# Fitting an antibody to the UPF0102 protein COV49_04180

Our target was COV49_04180, a UPF0102 family protein from the Patescibacteria group. The site on it combined one face of a helix with neighbouring strands and loops, including the very end of the chain.

Target sequence: MNYRQKVGKFGETLARDYLRRHGYEIIKTNLKVSYKEIDIIACRGRFVVFIEVKTRTSSAYGSADENLDSKKIDNLKKALNHYFYLNDNKLFNQEIDLNYVRIDLIAVDINRRKKIAKIKHYKDVAW

Starting antibody Fv: VH: QITLKESGPTLVKPTQTLTLTCTVSGFSLSERFIHWIRQPPGKALEWLGVIGRLGDAHYNAAFMSRLTITKDNSKNQVVLTMNNMDPVDTATYYCARVDGGIRTIAYWGQGTLVTVSS VL: DIQMTQSPSSLSASVGDRVTITCKASQDISYFLAWYQQKPGKAPKLLIYDASRRATGVPDRFSGSGYGTDFTFTISSLQPEDIATYFCQQQWSVPPTFGQGTKLEIK

Co-folded model of the target and the binder:
């Protein structure tokens, strides 16, 4: 596993811990949908949430990461729509009410020198 | 029964601000997106924007400088505000909602015709 | 923005006729296309989603096909109540955009 993969994996661990602290139940990680891999699938209340995690080791520009990720979020939306189209709105052989599906982005900014991580949770980013 | 209904002025003078209200029933605004779409007489429908479940609004770039969409979940109301109206903005204005099972806009209000004229 | 070009702009047909309307996207939209019926003074009614799937309660005579840029909407046997304007709409990218419509009349 190269450095970038190790940093990404650590960021995903931080994102899962963040989600659990905020009342989410983790359903699945690293789910393949077509040729896409979804980092985290979680639920909270009535919602099933598909979460993309972006991890950086130094960033002063969270909005720049958000701008770069808009195309990736849009592609994820399309991949999920295609998945539910082919599977008659089922996930893990269970019928899903798509009114309660959403896509979130979690940005994890790691400062190794200060040994801190800043997490920004962008909810419901694909409409 | 899911319903959406647009209300507001039917006549607006050039340069004035249009305010339209979409009143919804049969669902919660905290759980659904509301789109605003207009249709100039005899022309194609034009998408104006959408307000999300968390109150975030997204706009068509062509209108974003003069367009604001807000909502009040407790009143079941979504409000469209459009500044600096011009006769070319004469159109029937609709609010609409996606059917989540098919991911496509399927529930429309009846529409309200707004005429911009001196 | 993705431009949706619809043809013909109007047509006249007899009850029982097969009617075909086309819609062309300015770029690949996969199957992210819907067809709407709009009667005078009324809001659009969804007929077809995902290029080819009928919405709930829509009669079998309405169908859609296509993928990518070229899409076709068909009424297999025209009925008197089908007098309307028909629009396509893409949902591939923001802003969603609409065809200018095809006005359908009965002879």
């Amino acid at each position: 596993m190269n450095y970038r993969q190790k940093v990404g994996k650590f960021g995903e661990t931080l994102a899962r811990d963040y989600l659990r602290r905020h009342g989410y139940e983790i359903i699945k990680t690293n789910l393949k949908v077509s040729y896409k891999e979804i980092d985290i699938i979680a639920c909270r209340g009535r919602f099933v949430v598909f979460i993309e995690v972006k991890t950086r080791t130094s960033s002063a520009y969270g909005s720049a990461d958000e701008n770069l990720d808009s195309k990736k979020i849009d592609n994820l939306k399309k991949a999920l729509n295609h998945y539910f189209y082919l599977n008659d709105n089922k996930l893990f052989n269970q019928e899903i009410d798509l009114n309660y599906v959403r896509i979130d982005l979690i940005a994890v900014d790691i400062n190794r020198r200060k040994k801190i991580a800043k997490i920004k949770h962008y909810k419901d980013v694909a409409w | 029964q899911i319903t959406l209904k647009e209300s507001g002025p039917t006549l607006v003078k050039p340069t004035q601000t249009l305010t339209l209200t979409c009143t919804v029933s049969g669902f919660s605004l905290s759980e659904r997106f509301i789109h605003w779409i207009r249709q100039p007489p005899g022309k194609a429908l034009e998408w104006l924007g959408v307000i999300g479940r968390l109150g975030d609004a997204h706009y068509n770039a062509a209108f974003m400088s003069r367009l604001t969409i807000t909502k009040d979940n407790s009143k079941n109301q979504v409000v469209l505000t459009m500044n600096n109206m011009d006769p070319v903005d004469t159109a029937t204005y609709y609010c609409a909602r996606v059917d989540g099972g098919i991911r496509t806009i399927a529930y429309w209000g009846q529409g309200t015709l707004v005429t911009v004229s001196s | 923005d993705i431009q949706m070009t619809q043809s013909p702009s109007s047509l006249s047909a007899s009850v029982g006729d097969r009617v075909t309307i086309t819609c062309k996207a300015s770029q690949d939209i996969s199957y992210f296309l819907a067809w709407y019926q709009q009667k005078p003074g009324k809001a659009p009614k969804l007929l077809i989603y995902d290029a080819s799937r009928r919405a709930t309660g829509v009669p079998d005579r309405f169908s859609g096909s296509g993928y990518g840029t070229d899409f076709t909407f068909t009424i297999s046997s025209l009925q008197p109540e089908d007098i309307a304007t028909y629009f396509c709409q893409q949902q591939w990218s923001v802003p969603p955009t609409f065809g200018q419509g095809t006005k359908l009349e009965i002879k």

All the structures and binding effects here were computed, and none was tested by experiment. Residues are numbered sequentially along each chain, without an antibody numbering scheme.

In the starting model, the light chain lay against the target helix at Lys78, Asn81, His82 and Tyr85. The heavy chain reached target Asn99 and Tyr100 and formed salt bridges with Arg46 and Asp124. Both chains touched the target's terminal Trp127. Each mutant was built on, and compared with, the best design so far, which I'll call the baseline.

## Light-chain R53Y

Of the two, the baseline and light-chain R53Y, the better predicted binder was the baseline, by far. The arginine had rested against target Tyr85. Tyrosine kept that packing and added a hydrogen bond to the same residue, so the contacts did not explain the loss.

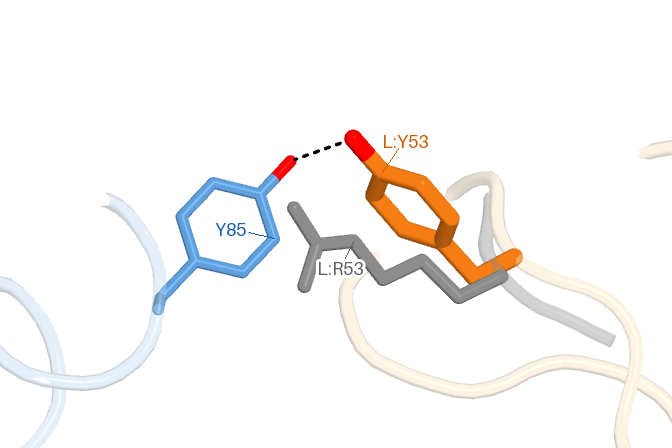
Light-chain R53Y beside target Tyr85, with the old side chain in gray, the new one in orange and the target in blue. These views use one predicted model apiece and draw its polar contacts as dashes; the discussion ignores those that don't recur across predictions.

## Heavy-chain R32I

Computed against the baseline, heavy-chain R32I came out about flat for binding. Isoleucine could not make arginine's hydrogen bond to target Asn99, but it still packed there, and heavy-chain Arg53 gained packing with target Asp124. That hydrogen bond therefore seemed dispensable.

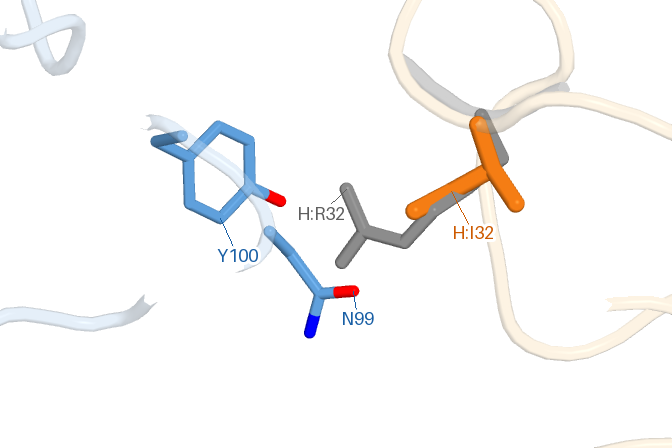
Heavy-chain R32I with target Asn99 and Tyr100.

## Heavy-chain R32K/D56P

Carrying heavy-chain R32K/D56P, the antibody was predicted to bind far more weakly than the baseline. Arg32 had hydrogen-bonded to target Asn99, while Asp56 had only grazed target Asp124. The mutant could not be placed reliably, leaving no new contacts to read. Proline may have distorted CDR-H2 by restricting its backbone, but neither mutation was tried alone.

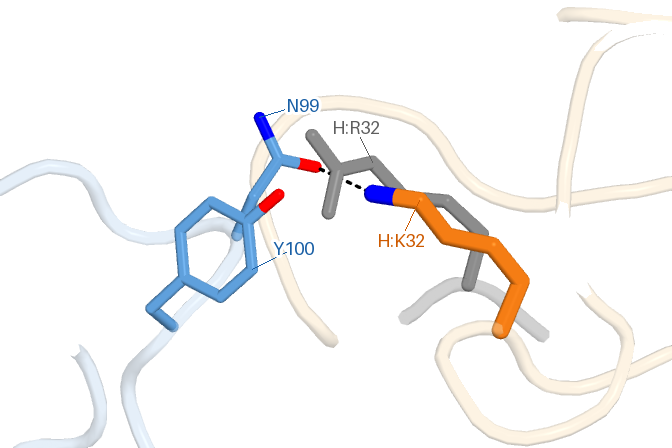
Heavy-chain R32K with target Asn99 and Tyr100.

## Heavy-chain H58V / light-chain Y31D

Between the baseline and heavy-chain H58V / light-chain Y31D, the prediction strongly favored the baseline. The histidine had leaned on target Trp127, and the tyrosine had packed against target His82 and Tyr85, hydrogen-bonding to His82. No trustworthy arrangement emerged for the mutant. Removing rings from both patches plausibly cost too much packing, though we could not divide the blame.

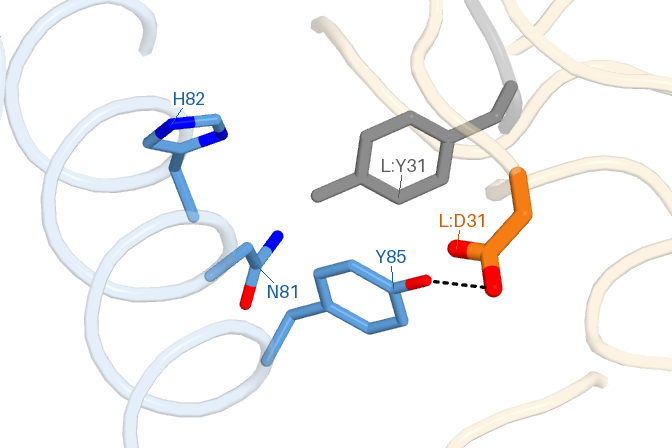
Light-chain Y31D with target Asn81, His82 and Tyr85.

## Heavy-chain I102F

The computed outcome for heavy-chain I102F was positive for binding, and it became the baseline. Isoleucine at this CDR-H3 position had made no consistent contact, whereas phenylalanine reached target Lys77, Ile103, Ala126 and Trp127. A broad nonpolar ring suits such aliphatic and aromatic surfaces, and probably put an idle position to work.

The surroundings shifted too. Heavy-chain Arg103 and light-chain Tyr31 gained hydrogen bonds to the target helix's backbone, while heavy-chain Arg32 lost its bond to target Asn99.

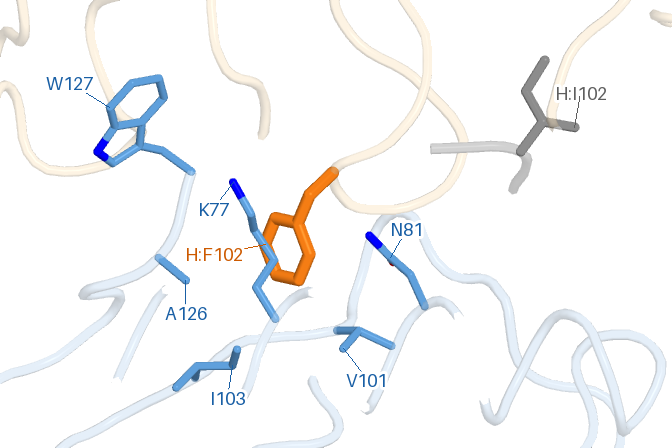
Heavy-chain I102F, with the old binder laid onto the new pose, among target residues including Lys77, Ile103, Ala126 and Trp127.

## Heavy-chain R32F

With heavy-chain R32F, the modelled interaction roughly matched the baseline's, so arginine stayed. By now it only packed against target Asn99, and phenylalanine extended that packing to Tyr100. Elsewhere, heavy-chain Asp99 gained a hydrogen bond to target Asn99, while heavy-chain Arg103 lost packing with target Asn81. The changes may simply have balanced.

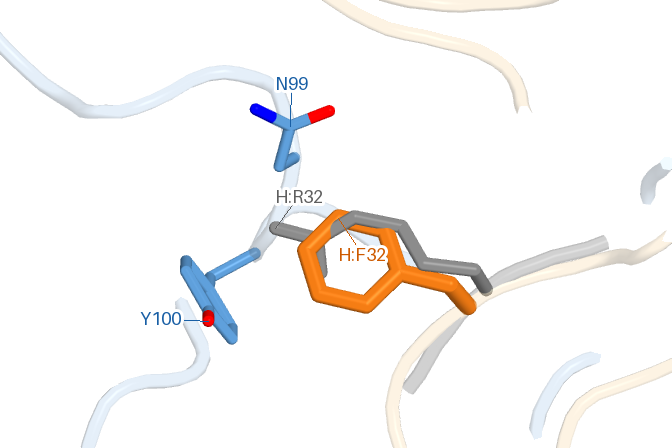
Heavy-chain R32F with target Asn99 and Tyr100.

## Heavy-chain R32H / light-chain D50I

Of the baseline and heavy-chain R32H / light-chain D50I, the better predicted binder was the mutant, and both mutations were carried forward. Histidine kept arginine's packing against target Asn99 and added packing and a hydrogen bond with Tyr100, although heavy-chain Glu31 lost its own bond to that tyrosine.

Light-chain Ile50 lay against target Tyr85, as the aspartate had, and a nonpolar side chain may have suited that ring better than a charge. Either mutation, or both, could have supplied the gain.

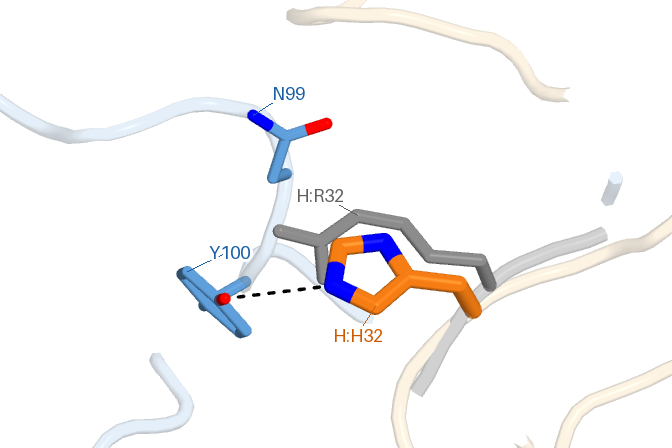
Heavy-chain R32H with target Asn99 and Tyr100.

## Heavy-chain G101D / light-chain Y31K

Computed against the baseline, heavy-chain G101D / light-chain Y31K was essentially neutral for binding and was not kept. Where glycine had only brushed target Leu98, aspartate packed against it and formed a salt bridge with target Lys77. The new lysine preserved tyrosine's packing with target Tyr85. However, light-chain Arg53 lost a salt bridge to target Asp88 and a hydrogen bond to the Tyr85 backbone, perhaps cancelling any benefit.

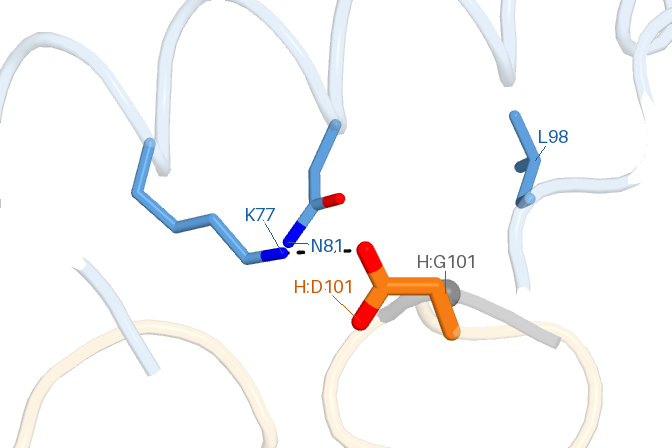
Heavy-chain G101D with target Lys77, Asn81 and Leu98.

## Heavy-chain F33W

Carrying heavy-chain F33W, the antibody formed a stronger predicted interaction, and this became the baseline. Phenylalanine had packed only against target Trp127. Tryptophan spanned Asp124, Ala126 and Trp127 and hydrogen-bonded to Asp124. Its larger ring carries an NH donor, which likely suited a patch with an acid beside nonpolar surface.

Target Trp127 also changed partners, trading heavy-chain Val50 and His58 for heavy-chain Val98 and Arg103.

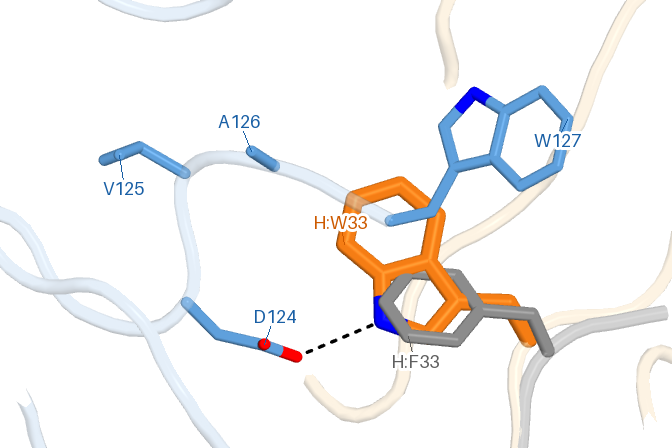
Heavy-chain F33W with target Asp124, Val125, Ala126 and Trp127.

## Heavy-chain W33R

Between heavy-chain W33R and the baseline, the baseline was expected to bind better. Arginine formed a salt bridge with target Asp124, hydrogen-bonded to the Ala126 backbone and still touched Trp127. But tryptophan's packing against Asp124 and Ala126 was gone. Pairing charges apparently did not make up for the broad ring.

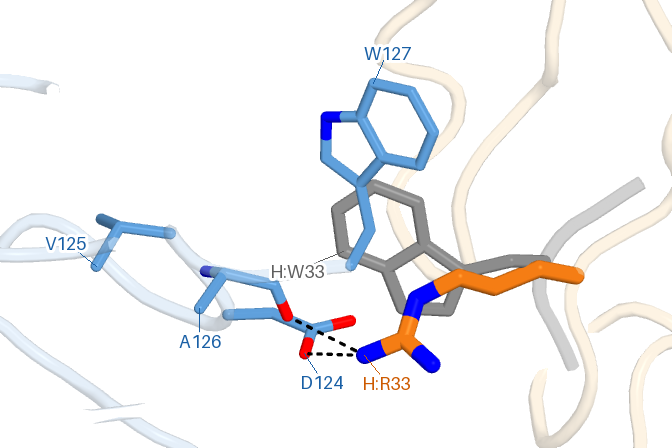
Heavy-chain W33R with target Asp124, Val125, Ala126 and Trp127.

## Heavy-chain R103P

For heavy-chain R103P, the computed effect on binding was negative. Arginine had formed a salt bridge with target Asp74 and lain along Lys77 and Trp127, while proline scarcely reached Lys77. Losing both charge and reach probably mattered, and proline may also have constrained CDR-H3.

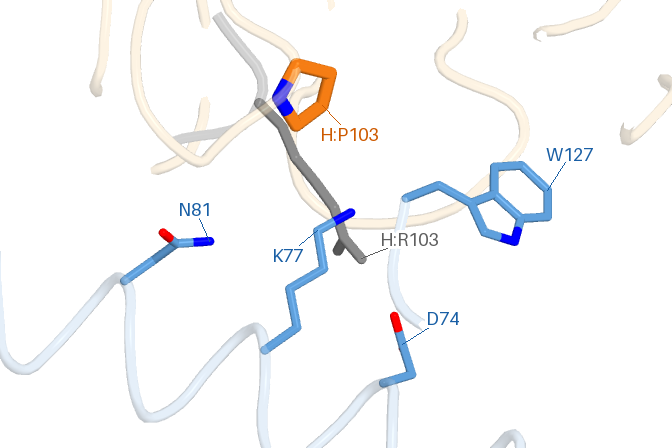
Heavy-chain R103P with target Asp74, Lys77, Asn81 and Trp127.

## Heavy-chain W33Q / light-chain W92L

With heavy-chain W33Q / light-chain W92L, the modelled interaction was weaker than the baseline's. Glutamine still touched target Trp127 but gave up the contacts with Asp124 and Ala126. Leucine packed against target Lys78, as tryptophan had. That pointed toward the heavy-chain mutation, although the pair could not establish it.

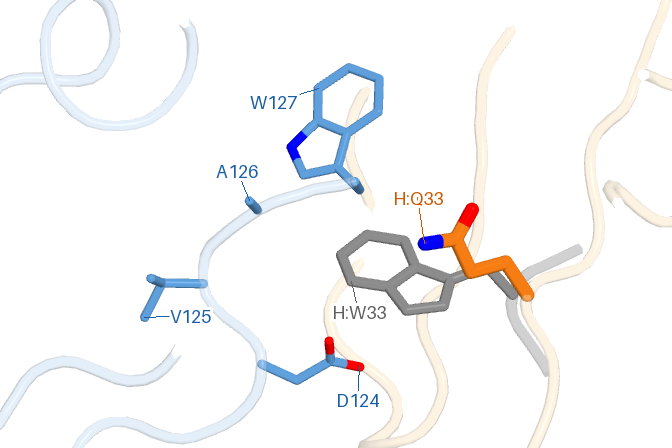
Heavy-chain W33Q with target Asp124, Val125, Ala126 and Trp127.

## Light-chain W92F

Of light-chain W92F and the baseline, neither was clearly the better predicted binder, and tryptophan stayed. Both rings rested on target Lys78. Lysine has a long hydrocarbon stem beneath its charge, and the smaller ring seemed sufficient to cover it.

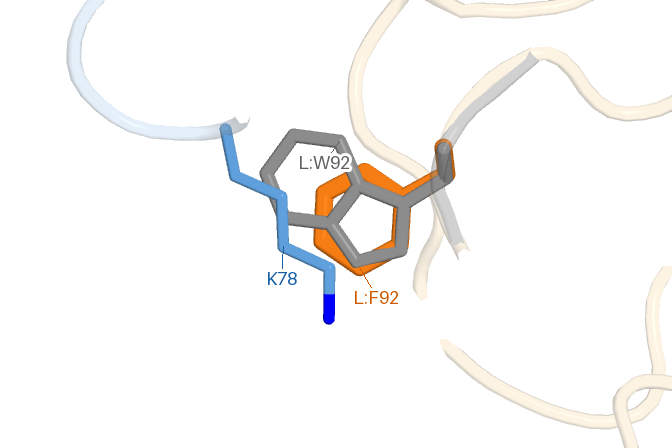
Light-chain W92F with target Lys78.

## Heavy-chain V50T

Computed against the baseline, heavy-chain V50T was unfavorable for binding. Valine had been at the edge of contact with target Trp127, and threonine packed against it. Farther away, heavy-chain His32 lost its hold on target Tyr100, and heavy-chain Glu31 left target Phe47. Those losses, or a hydroxyl placed in nonpolar surroundings, may have outweighed the closer contact.

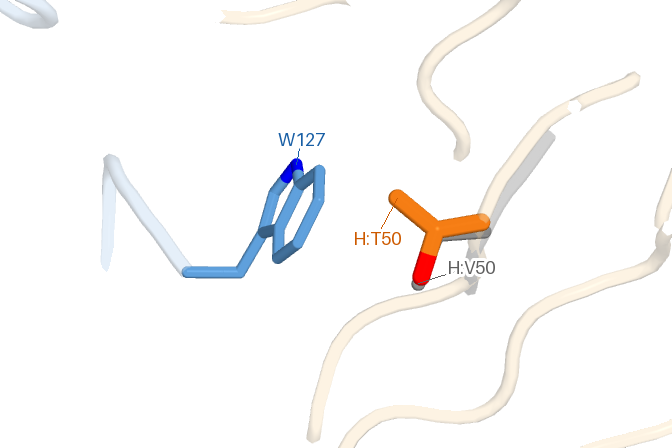
Heavy-chain V50T with target Trp127.

## Heavy-chain H35W

Carrying heavy-chain H35W, the antibody was predicted to hold the target less tightly than the baseline did. Histidine had packed against target Trp127, whereas tryptophan found no stable contact. Heavy-chain His32 again lost target Tyr100. The larger ring may have fitted poorly here and displaced CDR-H1.

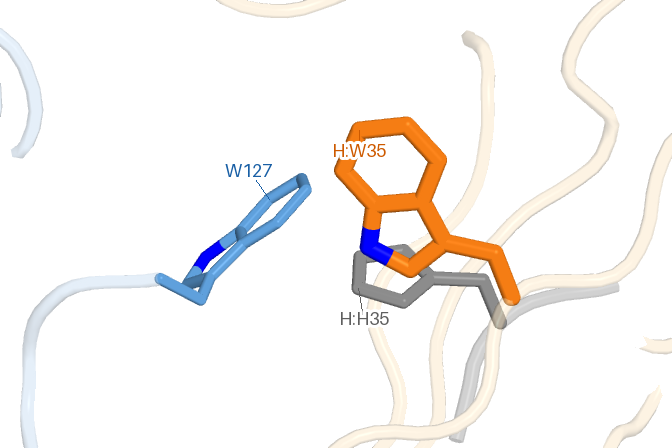
Heavy-chain H35W with target Trp127.

## Light-chain W92A

Between light-chain W92A and the baseline, predicted binding favored the baseline. Tryptophan had covered target Lys78, while alanine only skimmed it and Asp74. Heavy-chain Phe102 also lost packing with target Phe84 and Asn89. Since phenylalanine had been tolerated at light-chain position 92, the likely requirement was enough bulk to reach the lysine.

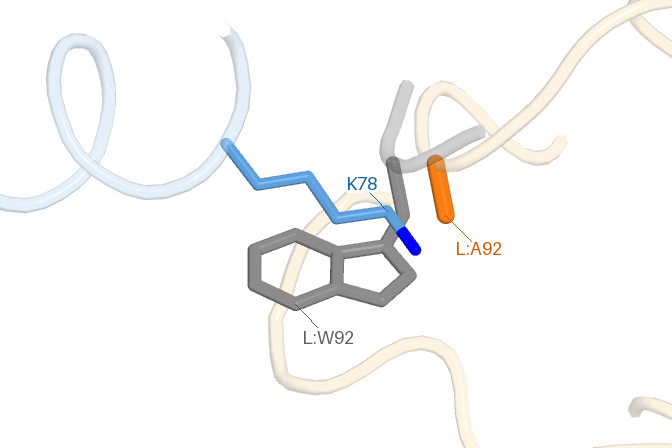
Light-chain W92A with target Lys78.

## What this target wanted from a binder

The best design carried heavy-chain R32H/F33W/I102F and light-chain D50I. It was predicted to bind far better than the starting antibody, with a confidently modelled interface.

Final sequence: VH: QITLKESGPTLVKPTQTLTLTCTVSGFSLSEHWIHWIRQPPGKALEWLGVIGRLGDAHYNAAFMSRLTITKDNSKNQVVLTMNNMDPVDTATYYCARVDGGFRTIAYWGQGTLVTVSS VL: DIQMTQSPSSLSASVGDRVTITCKASQDISYFLAWYQQKPGKAPKLLIYIASRRATGVPDRFSGSGYGTDFTFTISSLQPEDIATYFCQQQWSVPPTFGQGTKLEIK

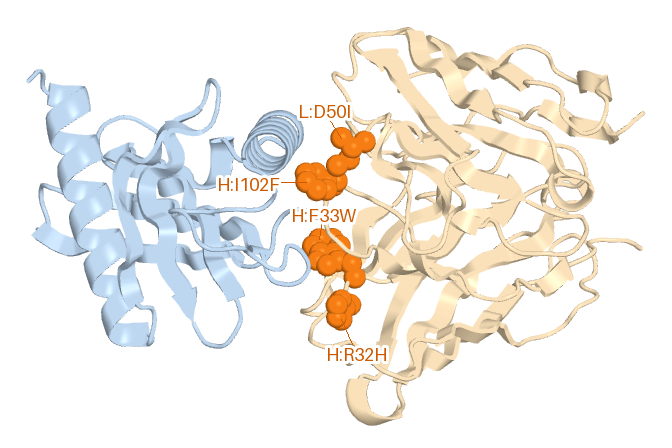
The whole final complex, with the target in pale blue, the binder in pale orange and the side chains that differ from the start as orange spheres.

So what did the predictions favor? The clearest preferences were aromatic: tryptophan at heavy-chain 33, against target Asp124, Ala126 and Trp127, and phenylalanine at heavy-chain 102. The latter ended up against target Asn81, Phe84, Tyr85, Asn89 and Leu98, so its benefit was clearer than its exact placement.

Along the target helix, the predictions favored arginine at heavy-chain 103, paired with target Asp74, and a bulky ring at light-chain 92, over target Lys78. Heavy-chain His32 by target Tyr100 and light-chain Ile50 by target Tyr85 were favored as a pair. Heavy-chain Glu31 and Arg53 retained their salt bridges to target Arg46 and Asp124, although no mutant tested them.

On the heavy chain, the predictions argued against arginine at 33, tryptophan at 35, threonine at 50 and proline at 103. On the light chain, they argued against tyrosine at 53 and alanine at 92. They also disfavored the pairs containing heavy-chain D56P, H58V or W33Q, without isolating a cause. Overall, they favored well-fitted rings across this site, and an added hydrogen bond or salt bridge was no guarantee of better predicted binding.